Tuning an antibody Fv against the B3-like domain of an NgoFVII-type restriction endonuclease

The target is a protein containing the C-terminal B3-like DNA-binding domain of type II restriction endonuclease NgoFVII: MPKKDDTYTVTLQKAHIEWGTHRHTNTRELIYGEGYIQIPSEYATKFNIYMSNKKGANIEYKCTSSDGTLTDVTLKASGSQGQDNLYAKQFQGSGNLKTIGSWYSKIKAKVGDKIKVTFTSSTSIYVEKL

The starting Fv: VH: QVQLVQSGAEVKKPGASVKVSCKASGYTNTNYFIHWVRQAPGQGLEWMGYIWVAAGITKYNEKFRGKATMTSDTSASTAYMELSSLRSDDTAVYYCARQKKNGRSAAYWGQGTTVTVSS VL: DIVMTQSPSTLSASVGDRVTITCKASQDVDKWVAWYQQKPGKAPKLLISDENKLASGVPSRFSGSGSGTEFTLTISSLQPDDFATYFCQQTFSVLRTFGQGTKLEIK

This is the structural model for those sequences.
Amino acid sequence: MPKKDDTYTVTLQKAHIEWGTHRHTNTRELIYGEGYIQIPSEYATKFNIYMSNKKGANIEYKCTSSDGTLTDVTLKASGSQGQDNLYAKQFQGSGNLKTIGSWYSKIKAKVGDKIKVTFTSSTSIYVEKL
Amino acid sequence: QVQLVQSGAEVKKPGASVKVSCKASGYTNTNYFIHWVRQAPGQGLEWMGYIWVAAGITKYNEKFRGKATMTSDTSASTAYMELSSLRSDDTAVYYCARQKKNGRSAAYWGQGTTVTVSS
Amino acid sequence: DIVMTQSPSTLSASVGDRVTITCKASQDVDKWVAWYQQKPGKAPKLLISDENKLASGVPSRFSGSGSGTEFTLTISSLQPDDFATYFCQQTFSVLRTFGQGTKLEIK
């Protein structure tokens, strides 16, 4: 599990901001306004950032943003399906895949912007656009 | 209902310091932002910075970096703002204000603390 | 730094008048502007929260509008309780800034 003050920075890509349009398949229609916060594999392993459903668990991650428009919002950490993975690849809104995409819109986030993620506990994060 | 109660008026000499308190009552959740706002006599409002009380994370207006220090005590539901090396032009009313949950505006305000710096 | 410029600096009006106060931002702040009312010796009070939304408990004669760089606070029918100083604030940036204020006086 992560510790207080563990931190990483990610550079936003189109997939992170426009997740619903980027993950379109022949069985999944376009969904606008969806987004996620990437967890690079090096930091997932370094900090032991586990998937929310690791071994049948229900780990709830809490998120507060520097602008305050996310305040103690529940996120899920998810990863690859169909594998025995422990480590998460992204944070996303619990029960609402538009939670993070809406935040990106409110802060006018664009491709190339940097997001800093800081753990304030093992399951709490503070997020800011640099 | 959330209420913010600030410490009382202070009279200080140049070179001293002052620590203003802002106690939140009515609810014990520490997951909120406290902003500090200055108003010099006859002047408008000037944003000084904020603190996210739960983690003590701060953002400062550059004008007040090194002058103001914002802290919090979650067990007392209290935010603090300390002004160092006081000068006569630090004479003002200092407000604390709580940011609206899931918004950016300041929804609840303390009554203000008058700090007077005179020789 | 995002500069917020209010006009007019002082406004004289009578009870029942429709009044408008304008706030201009030095850059695009989307809809992230709030409006506050302050009476002498009192703390500011939130009137219009971000995104032009009326704050809880504020009379419906108050309204906010605008986006981008130009914002307006409107009082549709001025009441005696409305004579005060009004401030806009951009909340687009983490580093907030206020306008200089508009004093609304009885004519």

The site centers on the target's Ser66–Thr71 loop. Beside it are strands carrying Thr64, Asp72, Thr120, Tyr126 and Glu128, and a basic patch formed by Lys106 and Lys108. Numbering is sequential along each chain, not an antibody scheme. All structures and outcomes here are computed predictions, untested by experiment.

The first mutant is heavy-chain F33L, in CDR-H1, where Phe33 rests against target Thr64 and Gly68. With this swap, the modelled complex appears far less stable than the starting one. No reliable pose emerges, so I can only suspect that leucine is a poor substitute for the flat ring.

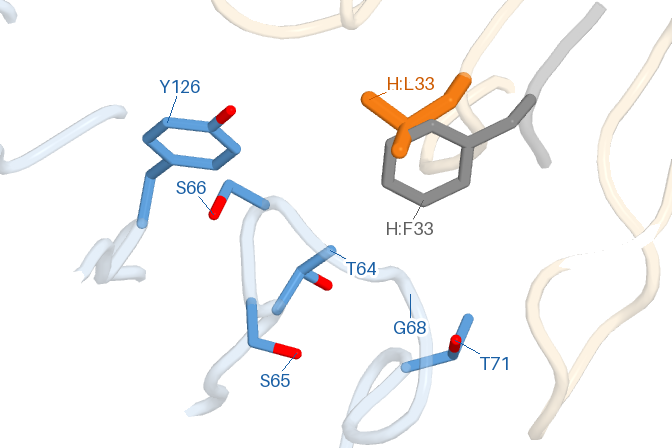
Heavy-chain F33L, old side chain gray and new orange, with target residues including Thr64, Gly68 and Tyr126 in blue. Here and below, any dashes link polar atoms that lie close in one sampled model; the text follows the consensus of the predictions, so the two can differ.

Light-chain D30R changes a CDR-L1 aspartate that touches target Lys108. Predicted affinity is far lower than the start's. Arg30 still meets Lys108 and hydrogen-bonds to the target's Ser105 backbone, but bringing positive charges together probably costs more than that bond returns.

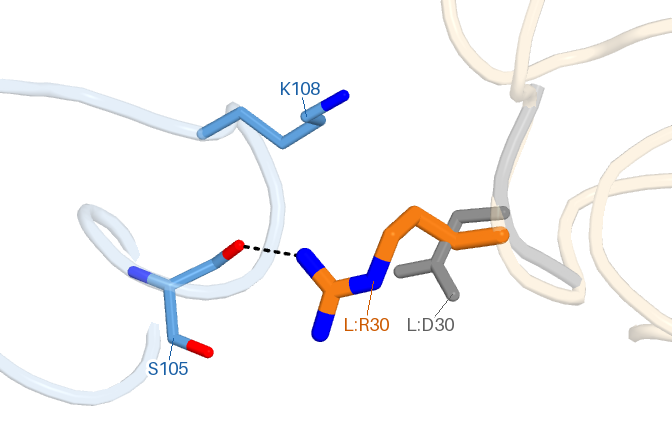
Light-chain D30R with target Ser105 and Lys108.

Heavy-chain N102Q lengthens a CDR-H3 amide that hydrogen-bonds to the backbone of target Thr71. The takeaway is that predicted binding holds steady. Glutamine makes the same bond, so either length seems workable, and Asn102 stays.

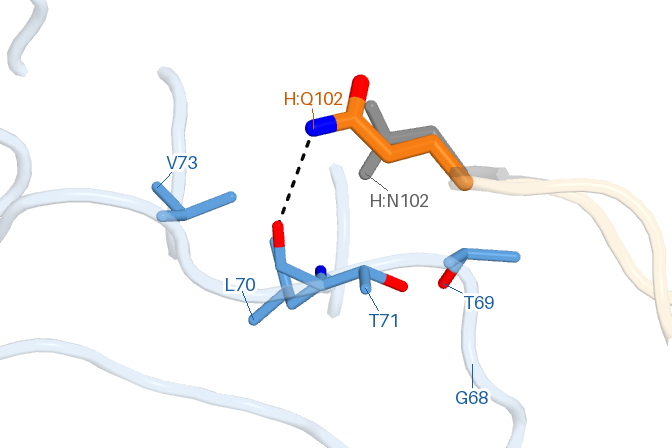
Heavy-chain N102Q with target Gly68 through Thr71.

Heavy-chain F33R/G103E/R104S replaces Phe33, a glycine grazing the target loop, and Arg104, which salt-bridges target Asp67, touches Thr69 and bonds to the Lys106 backbone. The predicted complex looks much less stable than the start. It has no dependable pose, though losing the ring and salt bridge while adding an acid near Asp67 could all contribute.

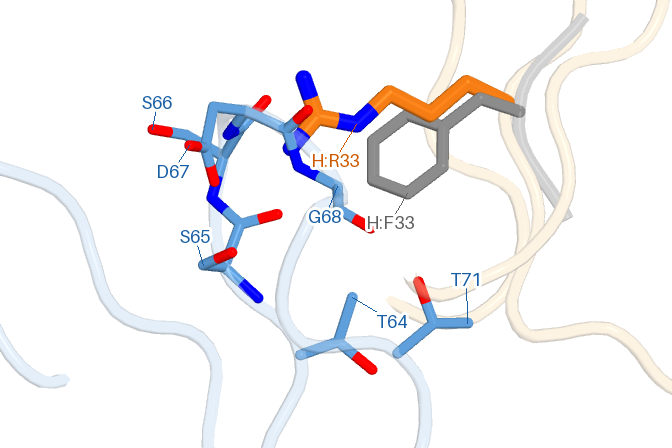
Heavy-chain F33R laid onto the earlier design's pose, with target Thr64 through Gly68.

Next is heavy-chain Y50N/A106L. Tyr50, in CDR-H2, hydrogen-bonds to target Tyr126 and the Ser66 backbone, while Ala106, in CDR-H3, has no lasting target contact. Computed affinity comes out higher, making this the best design so far. Neither new residue holds the target, but heavy-chain Asn31 gains a hydrogen bond to target Asp72, heavy-chain Lys101 meets Thr71, and light-chain Val94 meets Asp67. The loops may settle differently, though neither swap can be credited alone.

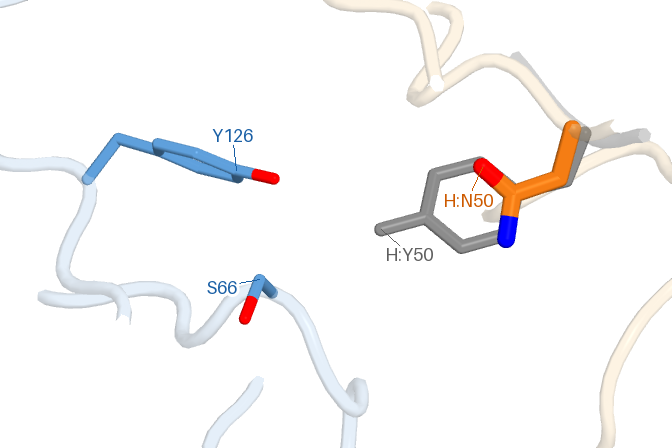
Heavy-chain Y50N with target Ser66 and Tyr126.

On that background, heavy-chain G103H adds a side chain where glycine skims target Asp67, Gly68 and Thr69. In short, expected binding is about unchanged, and glycine stays. Histidine only brushes Asp67 and Gly68, so it probably points away from the interface.

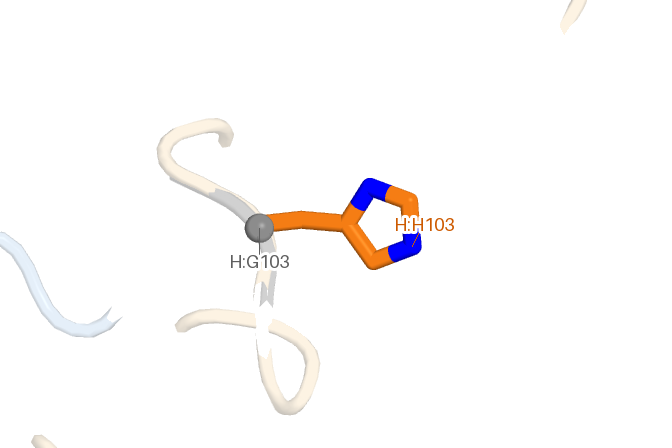
Heavy-chain G103H, with no target residue near enough to draw.

Heavy-chain F33I/N102F comes with light-chain F92Y, in CDR-L3. The original residues contact target Thr64 and Gly68, Thr71, and Lys108, respectively. The modelled complex appears far less stable than the best design so far. With no trustworthy pose, losing the heavy-chain Phe33 ring and Asn102 amide is only a plausible explanation.

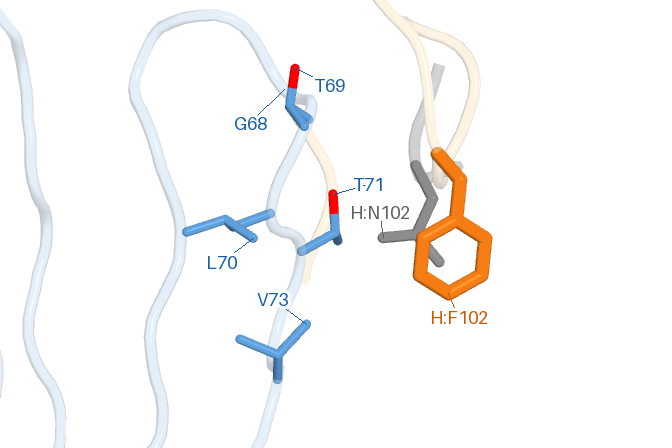
Heavy-chain N102F with target Gly68 through Thr71.

Heavy-chain W52H shrinks a CDR-H2 ring that spans target Thr64, Thr120 and Tyr126. This mutant's predicted affinity is lower. His52 reaches only Tyr126, and light-chain Val94 leaves target Asp67. Heavy-chain Asn31 and Phe33 pick up contacts, but these apparently cannot make up for the reduced coverage of the strands.

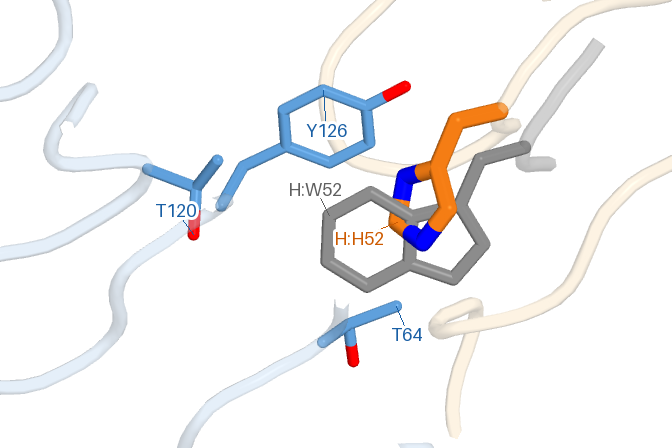
Heavy-chain W52H with target Thr64, Thr120 and Tyr126.

Heavy-chain G103S with light-chain D28E alters residues that graze the target loop and Lys108, respectively. The upshot is that predicted binding deteriorates. Ser103 remains peripheral, Glu28 has no persistent contact, and light-chain Val94 loses target Asp67. These small shifts don't clearly explain the result.

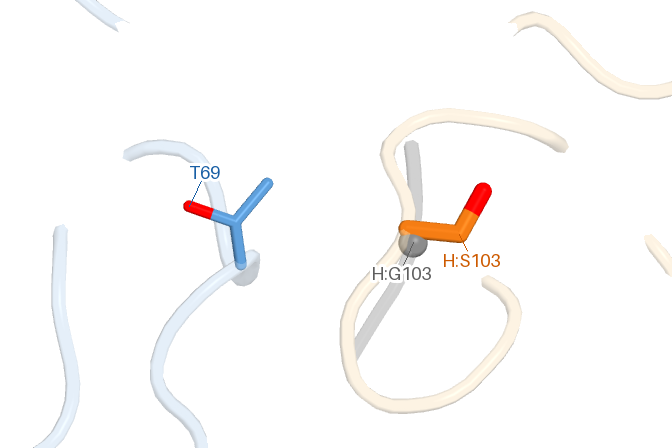
Heavy-chain G103S with target Thr69.

Heavy-chain N31S shortens a CDR-H1 residue that touches and hydrogen-bonds to target Asp72. Carrying it, the computed complex appears more stable, and it becomes the best design so far. Serine keeps both interactions, while heavy-chain Phe33 gains contact with target Tyr126. Perhaps the smaller residue lets the loop sit closer.

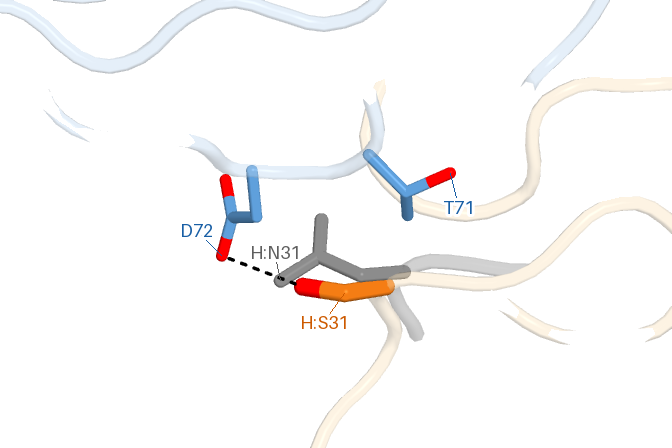
Heavy-chain N31S with target Thr71 and Asp72.

Heavy-chain R104Y with light-chain W32Q/F92W replaces the arginine paired with target Asp67 and the rings lying against target Lys106 and Lys108. Predicted affinity falls far below that of the best design so far. Tyr104 hydrogen-bonds to target Thr69 and the Trp92 backbone to Lys106, but Gln32 hardly reaches Lys106. Heavy-chain Asn102 also loses a backbone bond to target Gly68, and light-chain Asp30 loses its packing against Lys108. The new bonds probably cannot repay the missing salt bridge and packing.

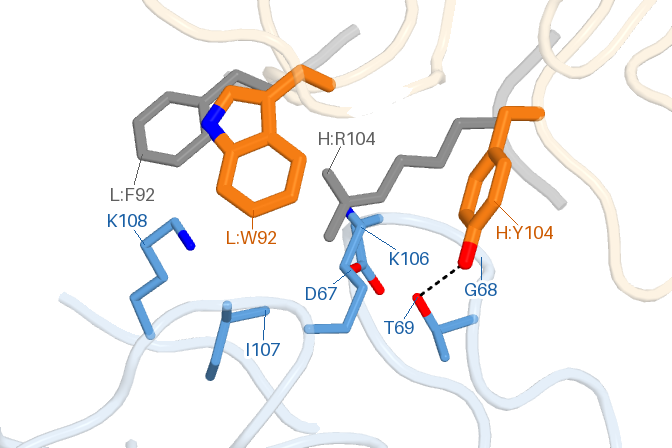
Heavy-chain R104Y and light-chain F92W with target Asp67, Thr69, Lys106 and Lys108.

Light-chain F92E puts an acid where phenylalanine leans on target Lys108. Here, modelled binding holds steady, and Phe92 is retained. Glu92 only grazes the lysine, and light-chain Asp30 loses its salt bridge to it. The contacts don't explain why those losses are tolerated.

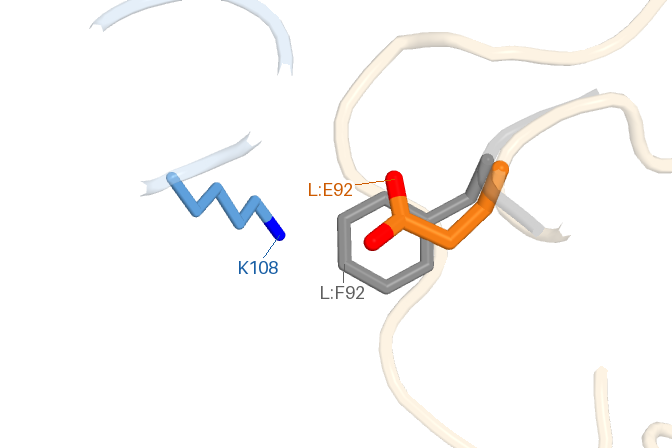
Light-chain F92E with target Lys108.

Heavy-chain W52Y/K100R is paired with light-chain T91I. Trp52 now lies against target Thr64, Thr71 and Tyr126, while the other two, both in CDR3 loops, make no consistent target contact. The predicted complex appears more stable, so all three swaps carry forward. Tyr52 still covers Thr64 and Tyr126 and adds a hydrogen bond to Thr64, and heavy-chain Gly103 gains a backbone bond with target Gly68. A ring bearing a hydroxyl may suit this partly polar surface, although Arg100 and Ile91 could help indirectly without holding the target.

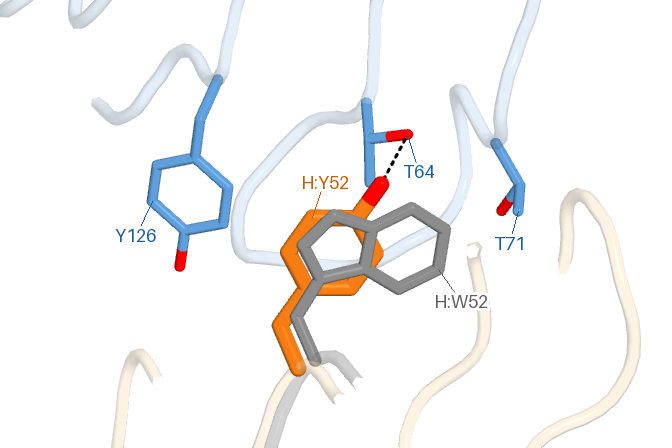
Heavy-chain W52Y with target Thr64, Thr71 and Tyr126.

Heavy-chain S31N/K101Q/G103K changes residues contacting target Asp72, Thr71 and Gly68, respectively. Computed affinity seems the same as for the best design so far, and the swaps are not kept. Asn31 hydrogen-bonds to Asp72, which Ser31 by now only touches, and Gln101 still meets Thr71. That may offset the backbone bonds lost at heavy-chain positions 102 and 103.

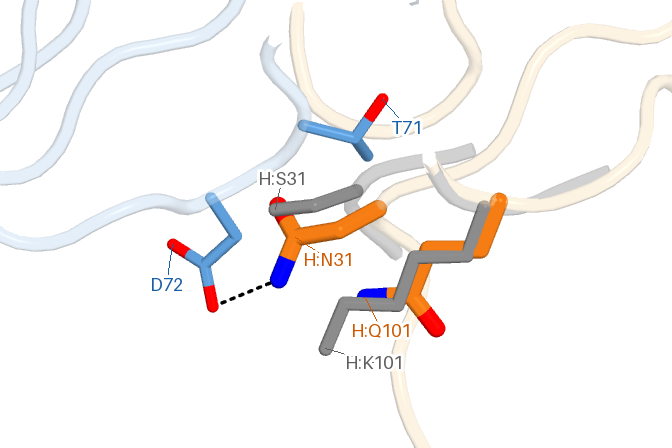
Heavy-chain S31N/K101Q with target Thr71 and Asp72.

Heavy-chain F33K replaces a ring now nestled against target Thr64, Ser66, Gly68 and Tyr126. The bottom line is that predicted binding deteriorates sharply. Lysine bonds to the target's Ser65 and Ser66 backbone and still touches Tyr126, but gives up Thr64 and Gly68. As with leucine, the ring's broad face is probably what is missing.

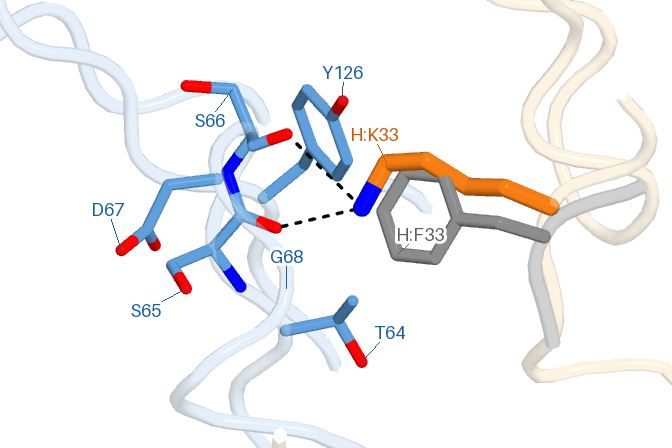
Heavy-chain F33K with target Thr64 through Gly68 and Tyr126.

Heavy-chain F33S/Y52L/G103R changes both rings over target Thr64 and Tyr126, plus the glycine bonded to Gly68. The modelled complex appears less stable. Ser33 has no lasting contact, Leu52 keeps only Tyr126, and Arg103 skims the loop. Lost aromatic packing is a likely cause, perhaps cushioned by new contacts from heavy-chain Ser31 and Tyr32 to target Asp72 and Thr71.

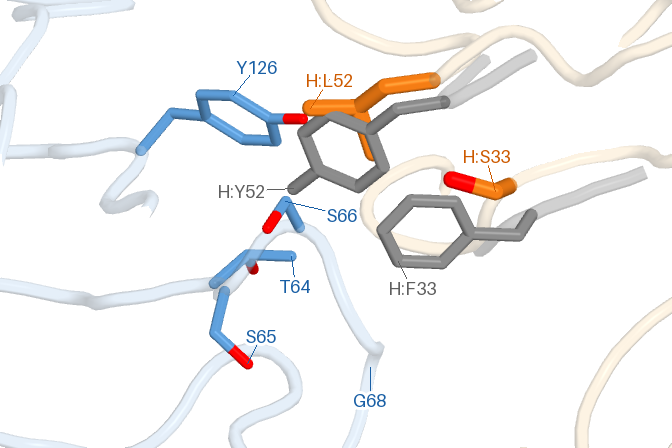
Heavy-chain F33S/Y52L with target Thr64, Ser66, Gly68 and Tyr126.

Heavy-chain G103K alone replaces the glycine whose backbone pairs with target Gly68. Predicted affinity is about the same, so glycine stays. That bond disappears, as does the one from the heavy-chain Asn102 backbone to target Thr71, suggesting that neither is essential.

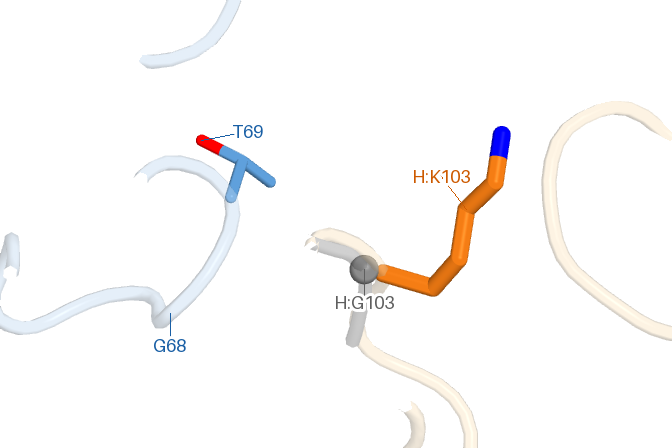
Heavy-chain G103K with target Gly68 and Thr69.

The overall best carries heavy-chain N31S/Y50N/W52Y/K100R/A106L and light-chain T91I. Its interface is confidently modelled, and it is predicted to bind far better than the start.

Its sequence: VH: QVQLVQSGAEVKKPGASVKVSCKASGYTNTSYFIHWVRQAPGQGLEWMGNIYVAAGITKYNEKFRGKATMTSDTSASTAYMELSSLRSDDTAVYYCARQRKNGRSLAYWGQGTTVTVSS VL: DIVMTQSPSTLSASVGDRVTITCKASQDVDKWVAWYQQKPGKAPKLLISDENKLASGVPSRFSGSGSGTEFTLTISSLQPDDFATYFCQQIFSVLRTFGQGTKLEIK

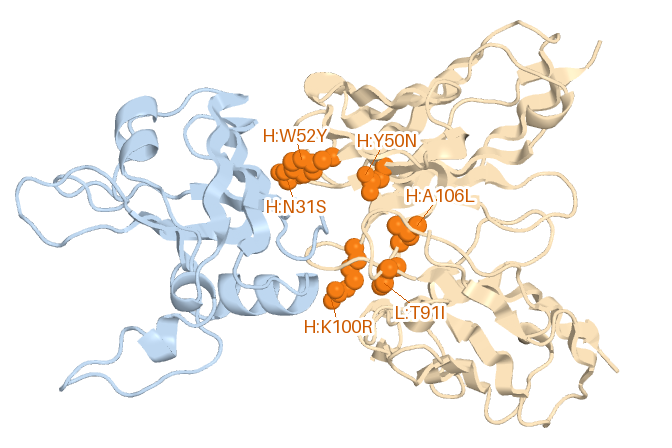
The whole final complex, target pale blue and binder pale orange, with side chains that differ from the start as orange spheres.

For this target, the predictions favor aromatic rings over Thr64 and Tyr126: phenylalanine at heavy-chain 33, and tyrosine or tryptophan at heavy-chain 52. Around them, they favor complementary charges, with heavy-chain Arg104 at target Asp67 and light-chain Asp30 at target Lys108. Heavy-chain Lys59 pairs with target Glu128 and light-chain Trp32 covers target Lys106, though of these four binder positions only Asp30 is varied alone. A small polar residue suits heavy-chain 31, and either amide suits heavy-chain 102. Heavy-chain 103 and light-chain 92 tolerate some change, and the hydrogen bonds of heavy-chain Tyr50 appear dispensable. The predictions argue against a nonaromatic residue at heavy-chain 33, a smaller ring like histidine at heavy-chain 52, and a positive charge facing target Lys108.